# A minibinder against a Clostridium SpoOB domain protein

The target is the SpoOB alpha-helical domain-containing protein from Clostridium.

Target sequence: MRHLRQRNLKIITEIMNYLLKIGCEKIHLDYFVEHDNLNINFSCLVENLDEKSISNMKTLLSIPRRYDMEEYYWELTGDDDLDTELSLVGMMVDHVDIYYTNNNLKIHLKRLI

Starting binder: MSAKEELKKLVKELIEAKDEYEIGEKEIKEVKSLSDEAVEEGISEEDIQEIIEEANKAFKKAKTKQRKGDIMIVIIILKLGKQKVKKLNQ

The two are predicted to dock like this:
């Protein structure tokens, strides 16, 4: 599978870009493979993240994975809107969990490899 | 009809289709082919962007994750076409 590293890095880049745009601080990333899943887990501090933003993020990151498009969307240089960026990540991963408590945002992504 | 006008018509048909209609490999290839033809015929960045904006409106209105994903694939193909036009204009 060509460009596998670039695709995994694109997921990270898109989420980092989103977190920086919403004002996240002290961003921590855990990147590891377990039981044939690539795990990409973000944790950061962000104040006053409203329910609409969390709902939008959940919806877009939960868009079903599209294997038939993986050759196309890594070519998009993507400096566009947040909806496109989050949707791209959603279509590249198999599972997403999002938690926001006590100003701590956690985004847990899993991608079968 | 020009490739631009055919592309606009196809995208409109896809984004206005019933929720049960799935955008699969056939539709993706058709949008890609027309996008490539439109680029070869000299479509402007502004004209592609107008098509993208119509698709974005449908994307925001879509009520299911499946339908949102289907429309976003069309948007991605159009954005790739826009990137090609930008490179040709440099």
């Amino acid at each position: 599978m060509r460009h596998l590293r670039q695709r995994n890095l694109k997921i990270i880049t898109e989420i980092m870009n989103y977190l920086l745009k919403i004002g996240c601080e002290k961003i921590h990333l855990d990147y590891f493979v377990e039981h044939d899943n690539l795990n990409i887990n973000f944790s950061c501090l962000v104040e006053n993240l409203d329910e609409k933003s969390i709902s939008n993020m959940k919806t877009l990151l939960s868009i079903p994975r599209r294997y038939d498009m993986e050759e196309y969307y890594w070519e998009l240089t993507g400096d566009d809107d947040l909806d496109t960026e989050l949707s791209l990540v959603g279509m590249m991963v198999d599972h997403v969990d999002i938690y926001y408590t006590n100003n701590n945002l956690k985004i847990h992504l899993k991608r079968l490899i | 009809m020009s490739a631009k006008e055919e592309l606009k018509k196809l995208v409109k048909e896809l984004i206005e289709a019933k929720d049960e209609y799935e955008i699969g490999e056939k539709e993706i290839k058709e949008v890609k082919s027309l996008s490539d033809e439109a680029v070869e015929e000299g479509i402007s960045e502004e004209d592609i962007q107008e098509i993208i904006e119509e698709a974005n409106k449908a994307f925001k209105k879509a009520k299911t994750k499946q339908r949102k994903g289907d429309i976003m694939i069309v948007i991605i193909i159009l954005k790739l076409g826009k990137q090609k036009v930008k490179k040709l204009n440099q």

Every structure and every effect on binding described here comes from computation rather than measurement.

## The middle of binder helix 4

Candidate 1 changes M to R at position 72, I to V at position 76 and L to F at position 80, all in binder helix 4. Initially M72 lies against target T84, S87 and M91, I76 against target L88, and L80 against target Y72, E75 and L76. The modelled interface deteriorates sharply, so the starting design remains the incumbent.

The binder shifts: R72 meets target L60, I63 and S87, V76 meets target M69 and L88, and F80 meets target Y72, T84 and L88. Binder K79 also loses its hydrogen bond to target T84. A charge or a bulky ring may fit this largely nonpolar surface poorly, but no single edit can be blamed.

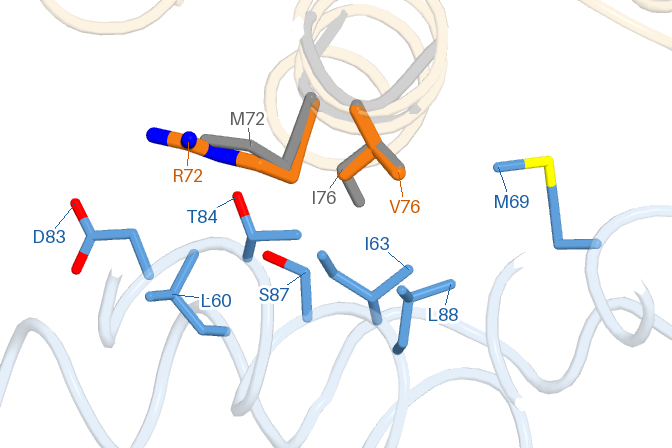
M to R at position 72 and I to V at position 76 (old side chains gray, new orange) near target L60, I63, M69, S87 and L88 (blue), with the old binder laid onto the new pose. Only one of the repeated predictions is pictured each time, with dashes for its possible hydrogen bonds; the discussion ignores those that don't recur across predictions.

Candidate 2 changes Q to I at position 66, I to V at position 73 and I to L at position 76. Binder Q66 only grazes target P64 and R66, while I73 rests on target R66, M69 and M91, and I76 on target L88. Predicted affinity decreases greatly. No reliable bound arrangement emerges, leaving no contacts to explain the loss.

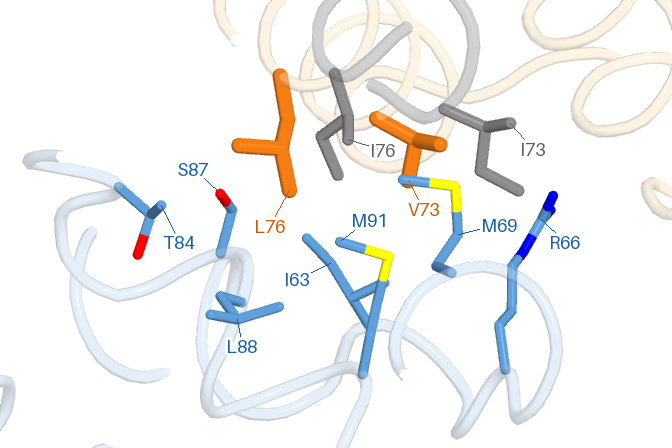
I to V at position 73 and I to L at position 76, with target R66, M69, L88 and M91.

Candidate 3 changes K to M at position 68, M to Q at position 72 and I to A at position 73. Binder K68 touches target T59, and M72 and I73 both reach target M91 among their other contacts. The modelled interface improves, and this design becomes the incumbent.

Binder M68 adds target I63. Q72 keeps the methionine's contacts and hydrogen-bonds to target S87, while A73 retains target R66 and M69. Binder E25, I76 and I77 gain contacts with target D68, M91 and Y72, respectively. The small alanine may let the helix settle closer, though the edits arrive together.

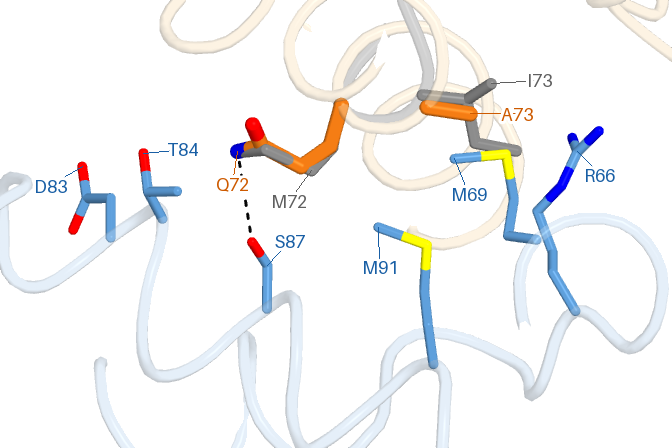
M to Q at position 72 and I to A at position 73, with target R66, M69, T84, S87 and M91.

## Helices 2 and 3 alongside helix 4

Candidate 4 changes F to K at position 59 in binder helix 3, where the ring lies against target L60 and D83. Predicted affinity is essentially unchanged, and the incumbent stays. The lysine forms a salt bridge with target D83, which may offset the lost packing.

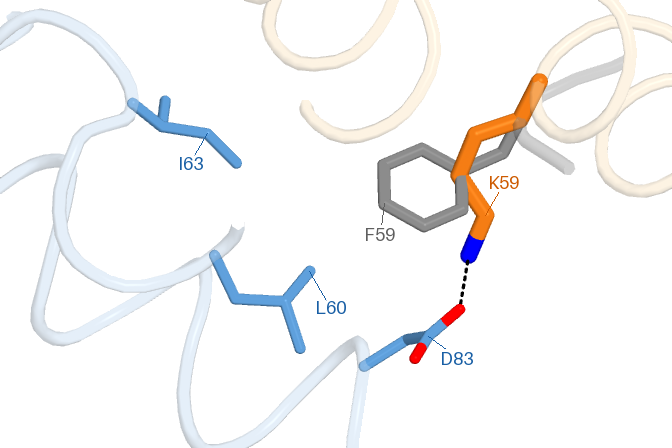
F to K at position 59, with target L60, I63 and D83.

Candidate 5 changes K to E at position 26, a helix 2 site with no lasting target contact. The modelled interface holds level, and the edit is not kept. Glutamate also finds no partner, which probably explains why the charge reversal matters little.

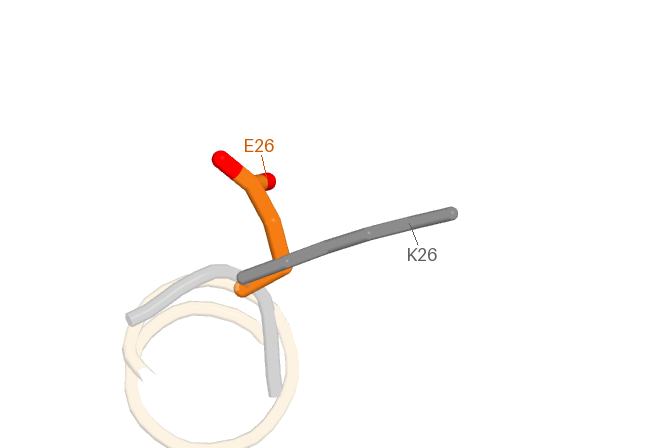
K to E at position 26, with no target residue near enough to draw.

Candidate 6 changes A to I at position 73, restoring the original residue where alanine touches target R66 and M69. This is a far poorer predicted binder, and alanine stays. The binder can no longer be placed reliably. The branched side chain may crowd the interface, but the starting design accommodates it, so its cost seems to depend on its neighbours.

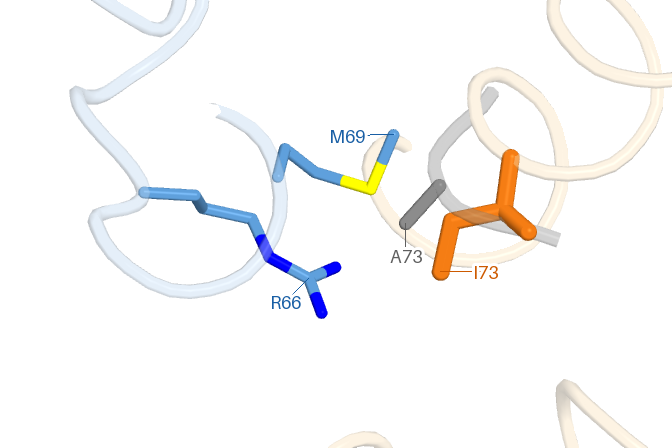
A to I at position 73, with target R66 and M69.

Candidate 7 changes Q to N at position 72, shortening a side chain that contacts target T84 and M91 and hydrogen-bonds to target S87. The edit is predicted to weaken binding greatly and is dropped. Without a dependable model of this complex the cause is unclear, but an amide alone is apparently not enough.

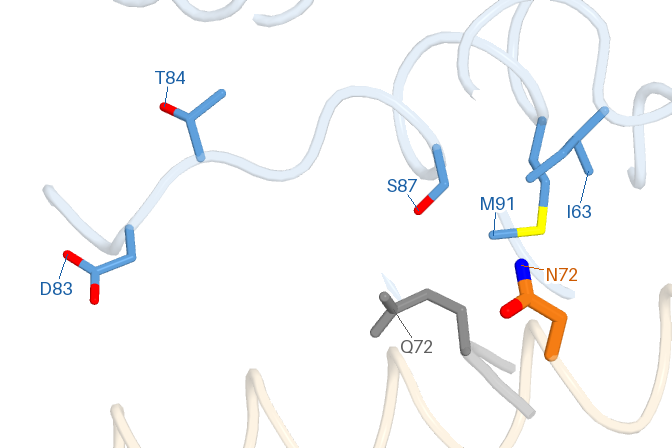
Q to N at position 72, with target T84, S87 and M91.

Candidate 8 changes F to Y at position 59, adding a hydroxyl to the ring beside target L60 and D83. Predicted affinity hardly moves, and the incumbent stands. Tyrosine only brushes target L60 and I63, suggesting that close packing here contributes little.

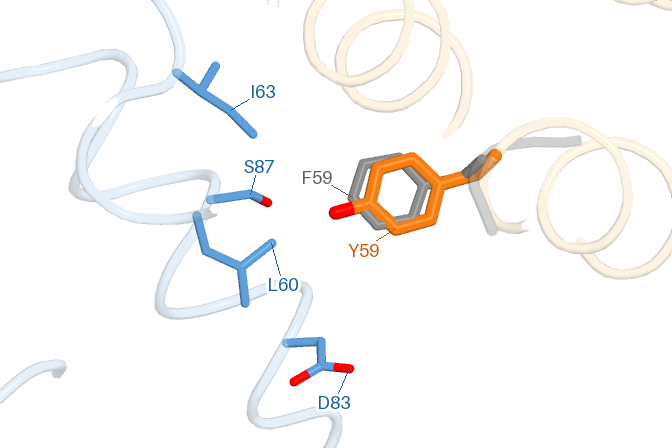
F to Y at position 59, with target L60, I63 and D83.

Candidate 9 changes F to V at position 59, Q to D at position 72 and K to E at position 79. Binder F59 touches target L60 and D83, Q72 bonds to target S87, and K79 makes a salt bridge with target D80 and a hydrogen bond to target T84. The result is a comparable predicted binder and is not carried forward.

Binder V59 loses contact, D72 touches only target S87, and E79 sits against the like-charged target D80. The contacts do not explain why this is tolerated. Aspartate is as short as asparagine, so length alone is unlikely to account for candidate 7.

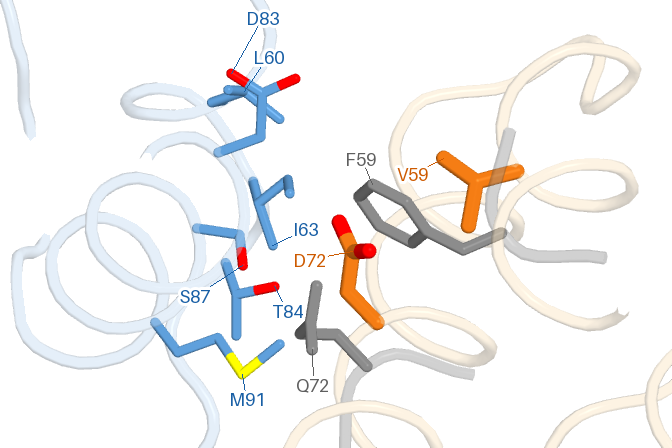
Q to D at position 72 and F to V at position 59, with target L60, D83, T84, S87 and M91.

Candidate 10 changes F to G at position 59, A to M at position 73 and L to V at position 80. Binder F59 meets target L60 and D83, A73 meets target R66 and M69, and L80 covers target Y72, E75 and L76. The modelled interface deteriorates markedly, and the edits are discarded.

Binder G59 makes no stable contact, M73 adds target M91, and V80 loses target Y72. The salt bridge from binder D70 to target R66 also disappears. Crowding by methionine, thinner packing by valine and a helix loosened by glycine could each contribute.

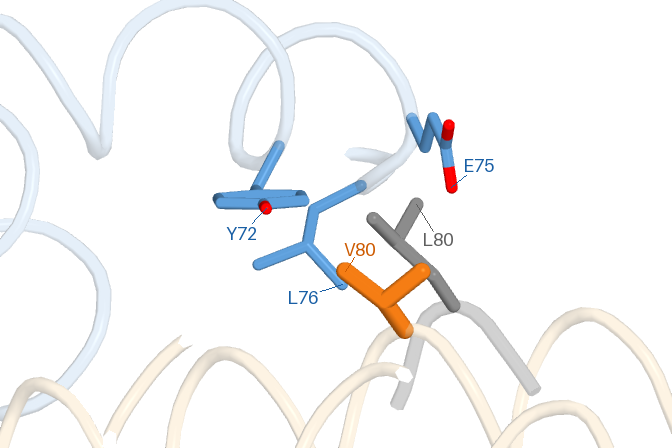
L to V at position 80, with target Y72, E75 and L76.

Candidate 11 changes F to M at position 59, replacing the ring on target L60 and D83 with a flexible chain. Predicted binding is much the same, so phenylalanine remains. Methionine makes no persistent contact, further evidence that this site is peripheral.

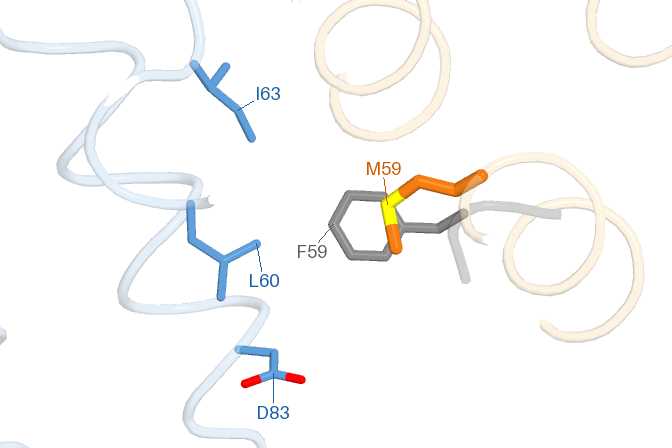
F to M at position 59, with target L60, I63 and D83.

## Around target R66, D68 and M69

Candidate 12 changes E to Q at position 25, I to L at position 76 and Q to S at position 83. Binder E25 touches target D68, and I76 nestles among target M69, L76, L88 and M91. Binder Q83 hydrogen-bonds to the backbone of target E75 and T77 and to the T77 side chain. Predicted affinity decreases steeply, and the incumbent is retained.

Binder Q25 and S83 both lose contact, and the new leucine keeps only target M69 and L88. Serine is probably too short for glutamine's hydrogen bonds, although its effect is not isolated.

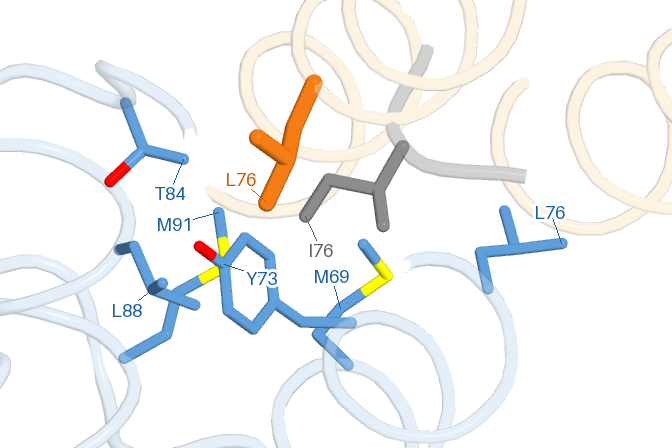
I to L at position 76, with target M69, L76, L88 and M91.

Candidate 13 changes E to W at position 25, the helix 2 residue against target D68. The edit is predicted to weaken binding substantially and is set aside. Tryptophan still touches target D68, but binder L80 and Q83 lose their contacts with target E75. The large ring may nudge the binder enough to disturb helix 4.

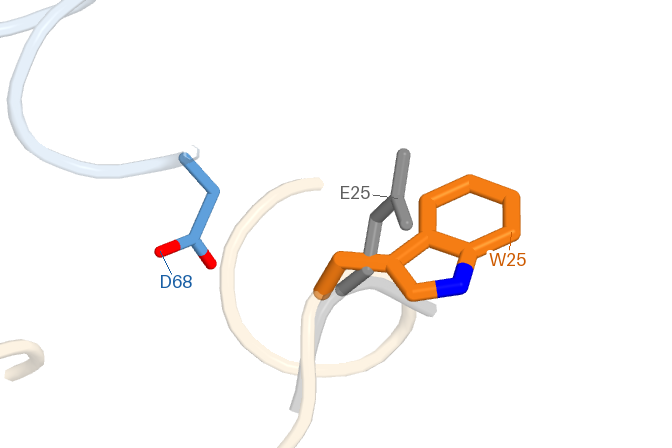
E to W at position 25, with target D68.

Candidate 14 changes D to K at position 70, reversing the charge of a residue salt-bridged to target R66. Predicted affinity stays about level, and aspartate is retained. Lysine scarcely reaches target R66, while binder I76 gains a contact with target Y72. The bridge may be worth little, as exposed ion pairs often are, or the new packing may compensate.

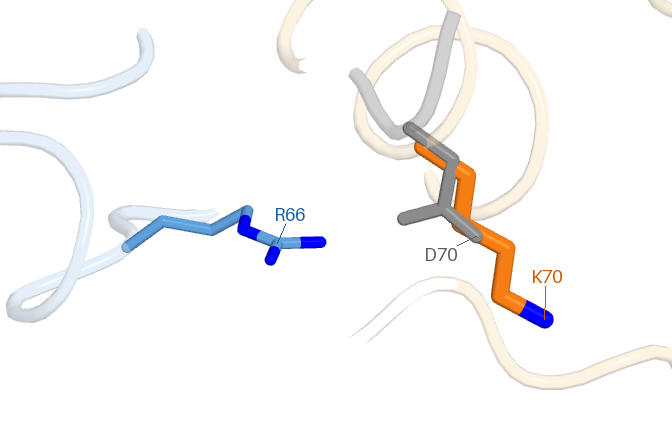
D to K at position 70, with target R66.

Candidate 15 changes M to K at position 68, returning the original residue to a site that touches target T59 and I63. The modelled interface is about as good, and the incumbent keeps methionine. Lysine holds target T59 but not I63. This suggests that candidate 3 owes its gain mainly to position 72, position 73 or both.

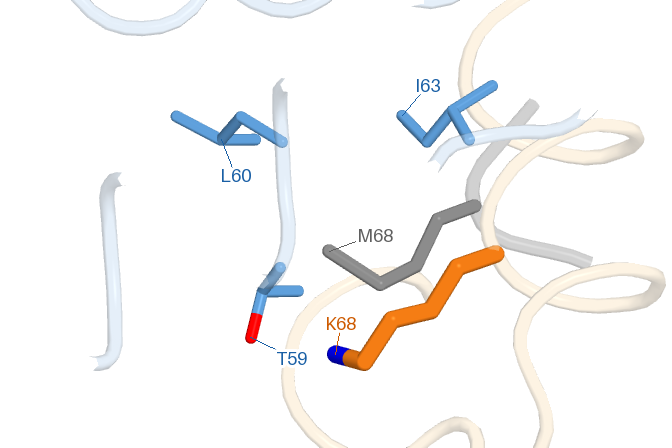
M to K at position 68, with target T59, L60 and I63.

Candidate 16 changes I to E at position 23, a binder loop residue whose backbone hydrogen-bonds to target R66. It is a much poorer predicted binder and is not kept. The bond is lost, and binder E25 now lies close to the like charge of target D68. Glutamate has the same backbone atoms, so the likely cause is indirect, perhaps a displaced loop.

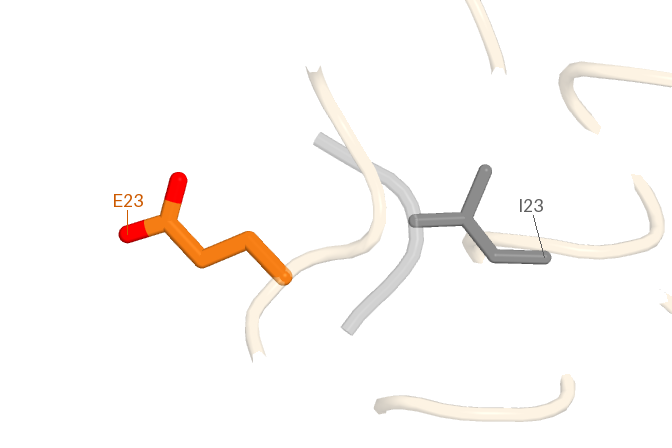
I to E at position 23, with the old binder laid onto the new pose and no target residue near enough to draw.

Candidate 17 changes M to I at position 68, Q to L at position 72 and I to L at position 76. Binder M68 touches target T59 and I63, Q72 bonds to target S87, and I76 sits among target M69, L76, L88 and M91. Predicted affinity shows no clear change, and the incumbent stays.

Binder I68 keeps target I63, L72 rests on target S87, and binder L76 meets target M69, Y72 and L88. Nonpolar packing may substitute for the hydrogen bond. Leucine at position 76 is tolerated here, so it need not be the cause of the losses in candidates 2 and 12.

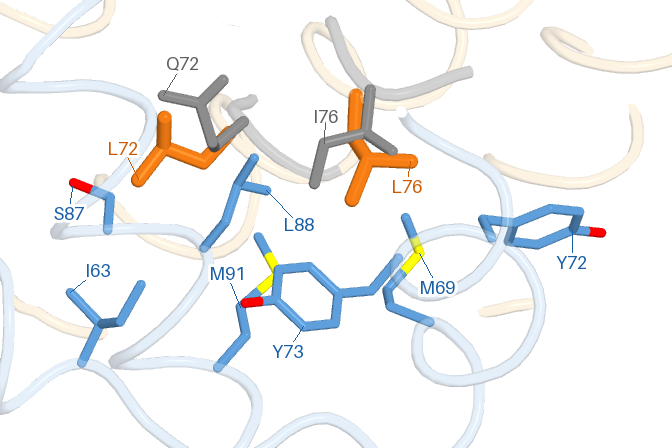
I to L at position 76 and Q to L at position 72, with target M69, Y72, S87 and L88.

## The periphery of the interface

Candidate 18 changes K to E at position 87, a residue near the end of binder helix 4 with no regular target contact. Predicted affinity increases, making this the incumbent. Binder E87 has no partner either, but binder K79 gains packing and a salt bridge with target D79. The effect is probably indirect, perhaps through altered charge balance along the lysine-rich helix.

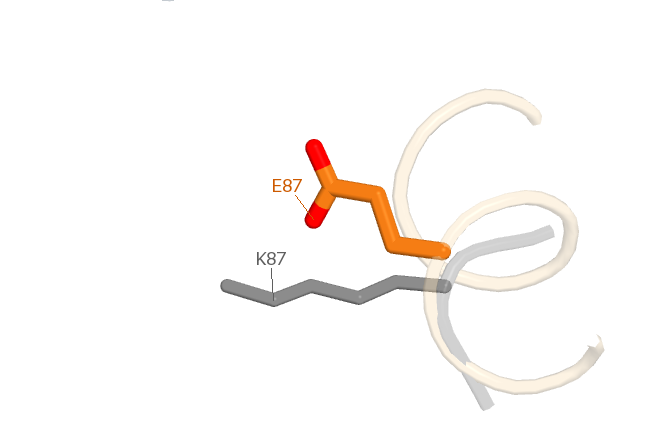
K to E at position 87, with no target residue near enough to draw.

Candidate 19 changes E to K at position 6 in binder helix 1, where glutamate does not engage the target. The modelled interface neither improves nor deteriorates appreciably, and the edit is left out. Lysine is likewise out of contact, the likely reason it makes no difference.

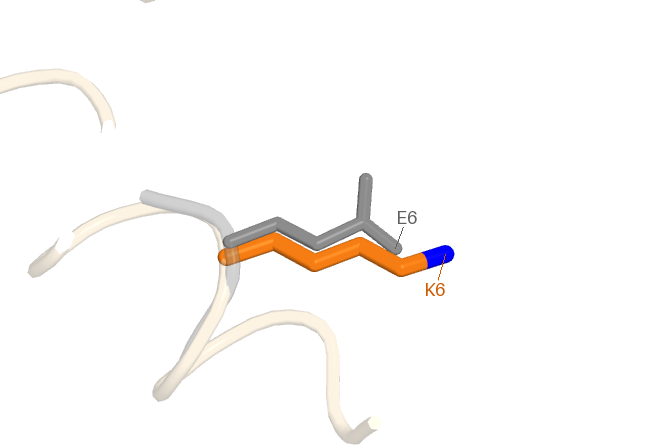
E to K at position 6, with no target residue near enough to draw.

## The interface as a whole

The best design is candidate 18, a far better predicted binder than the start, with a confidently modelled interface. It carries K to M at position 68, M to Q at position 72, I to A at position 73 and K to E at position 87.

Final binder: MSAKEELKKLVKELIEAKDEYEIGEKEIKEVKSLSDEAVEEGISEEDIQEIIEEANKAFKKAKTKQRMGDIQAVIIILKLGKQKVKELNQ

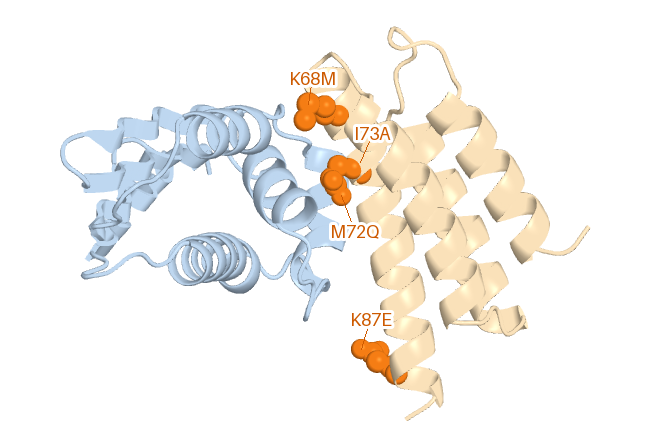
The final complex, with the target pale blue, the binder pale orange and side chains that differ from the start as orange spheres.

The predictions favor a binder whose helix 4 lays aliphatic side chains, I76, I77 and L80, across target M69, Y72, L76, L88 and M91. Beside these, they favor a small alanine at binder position 73 and glutamine at position 72, which hydrogen-bonds to target T84 in the final model. Aspartate and leucine are tolerated at position 72 in combination with other edits.

Around this core, the favored design keeps binder I23, with its backbone bond to target R66, and the long polar Q83, which reaches target E75 and T77. Glutamate is preferred to lysine at binder position 87. Binder K79 pairs with target D79 and D81, though it appears replaceable, as do the residues at binder positions 59, 68 and 70.

The predictions argue most directly against glutamate at binder position 23, tryptophan at 25, asparagine at 72 and a return to isoleucine at 73. Arginine at 72 and replacements for binder L80 or Q83 also merit caution, although that evidence comes only from combined edits.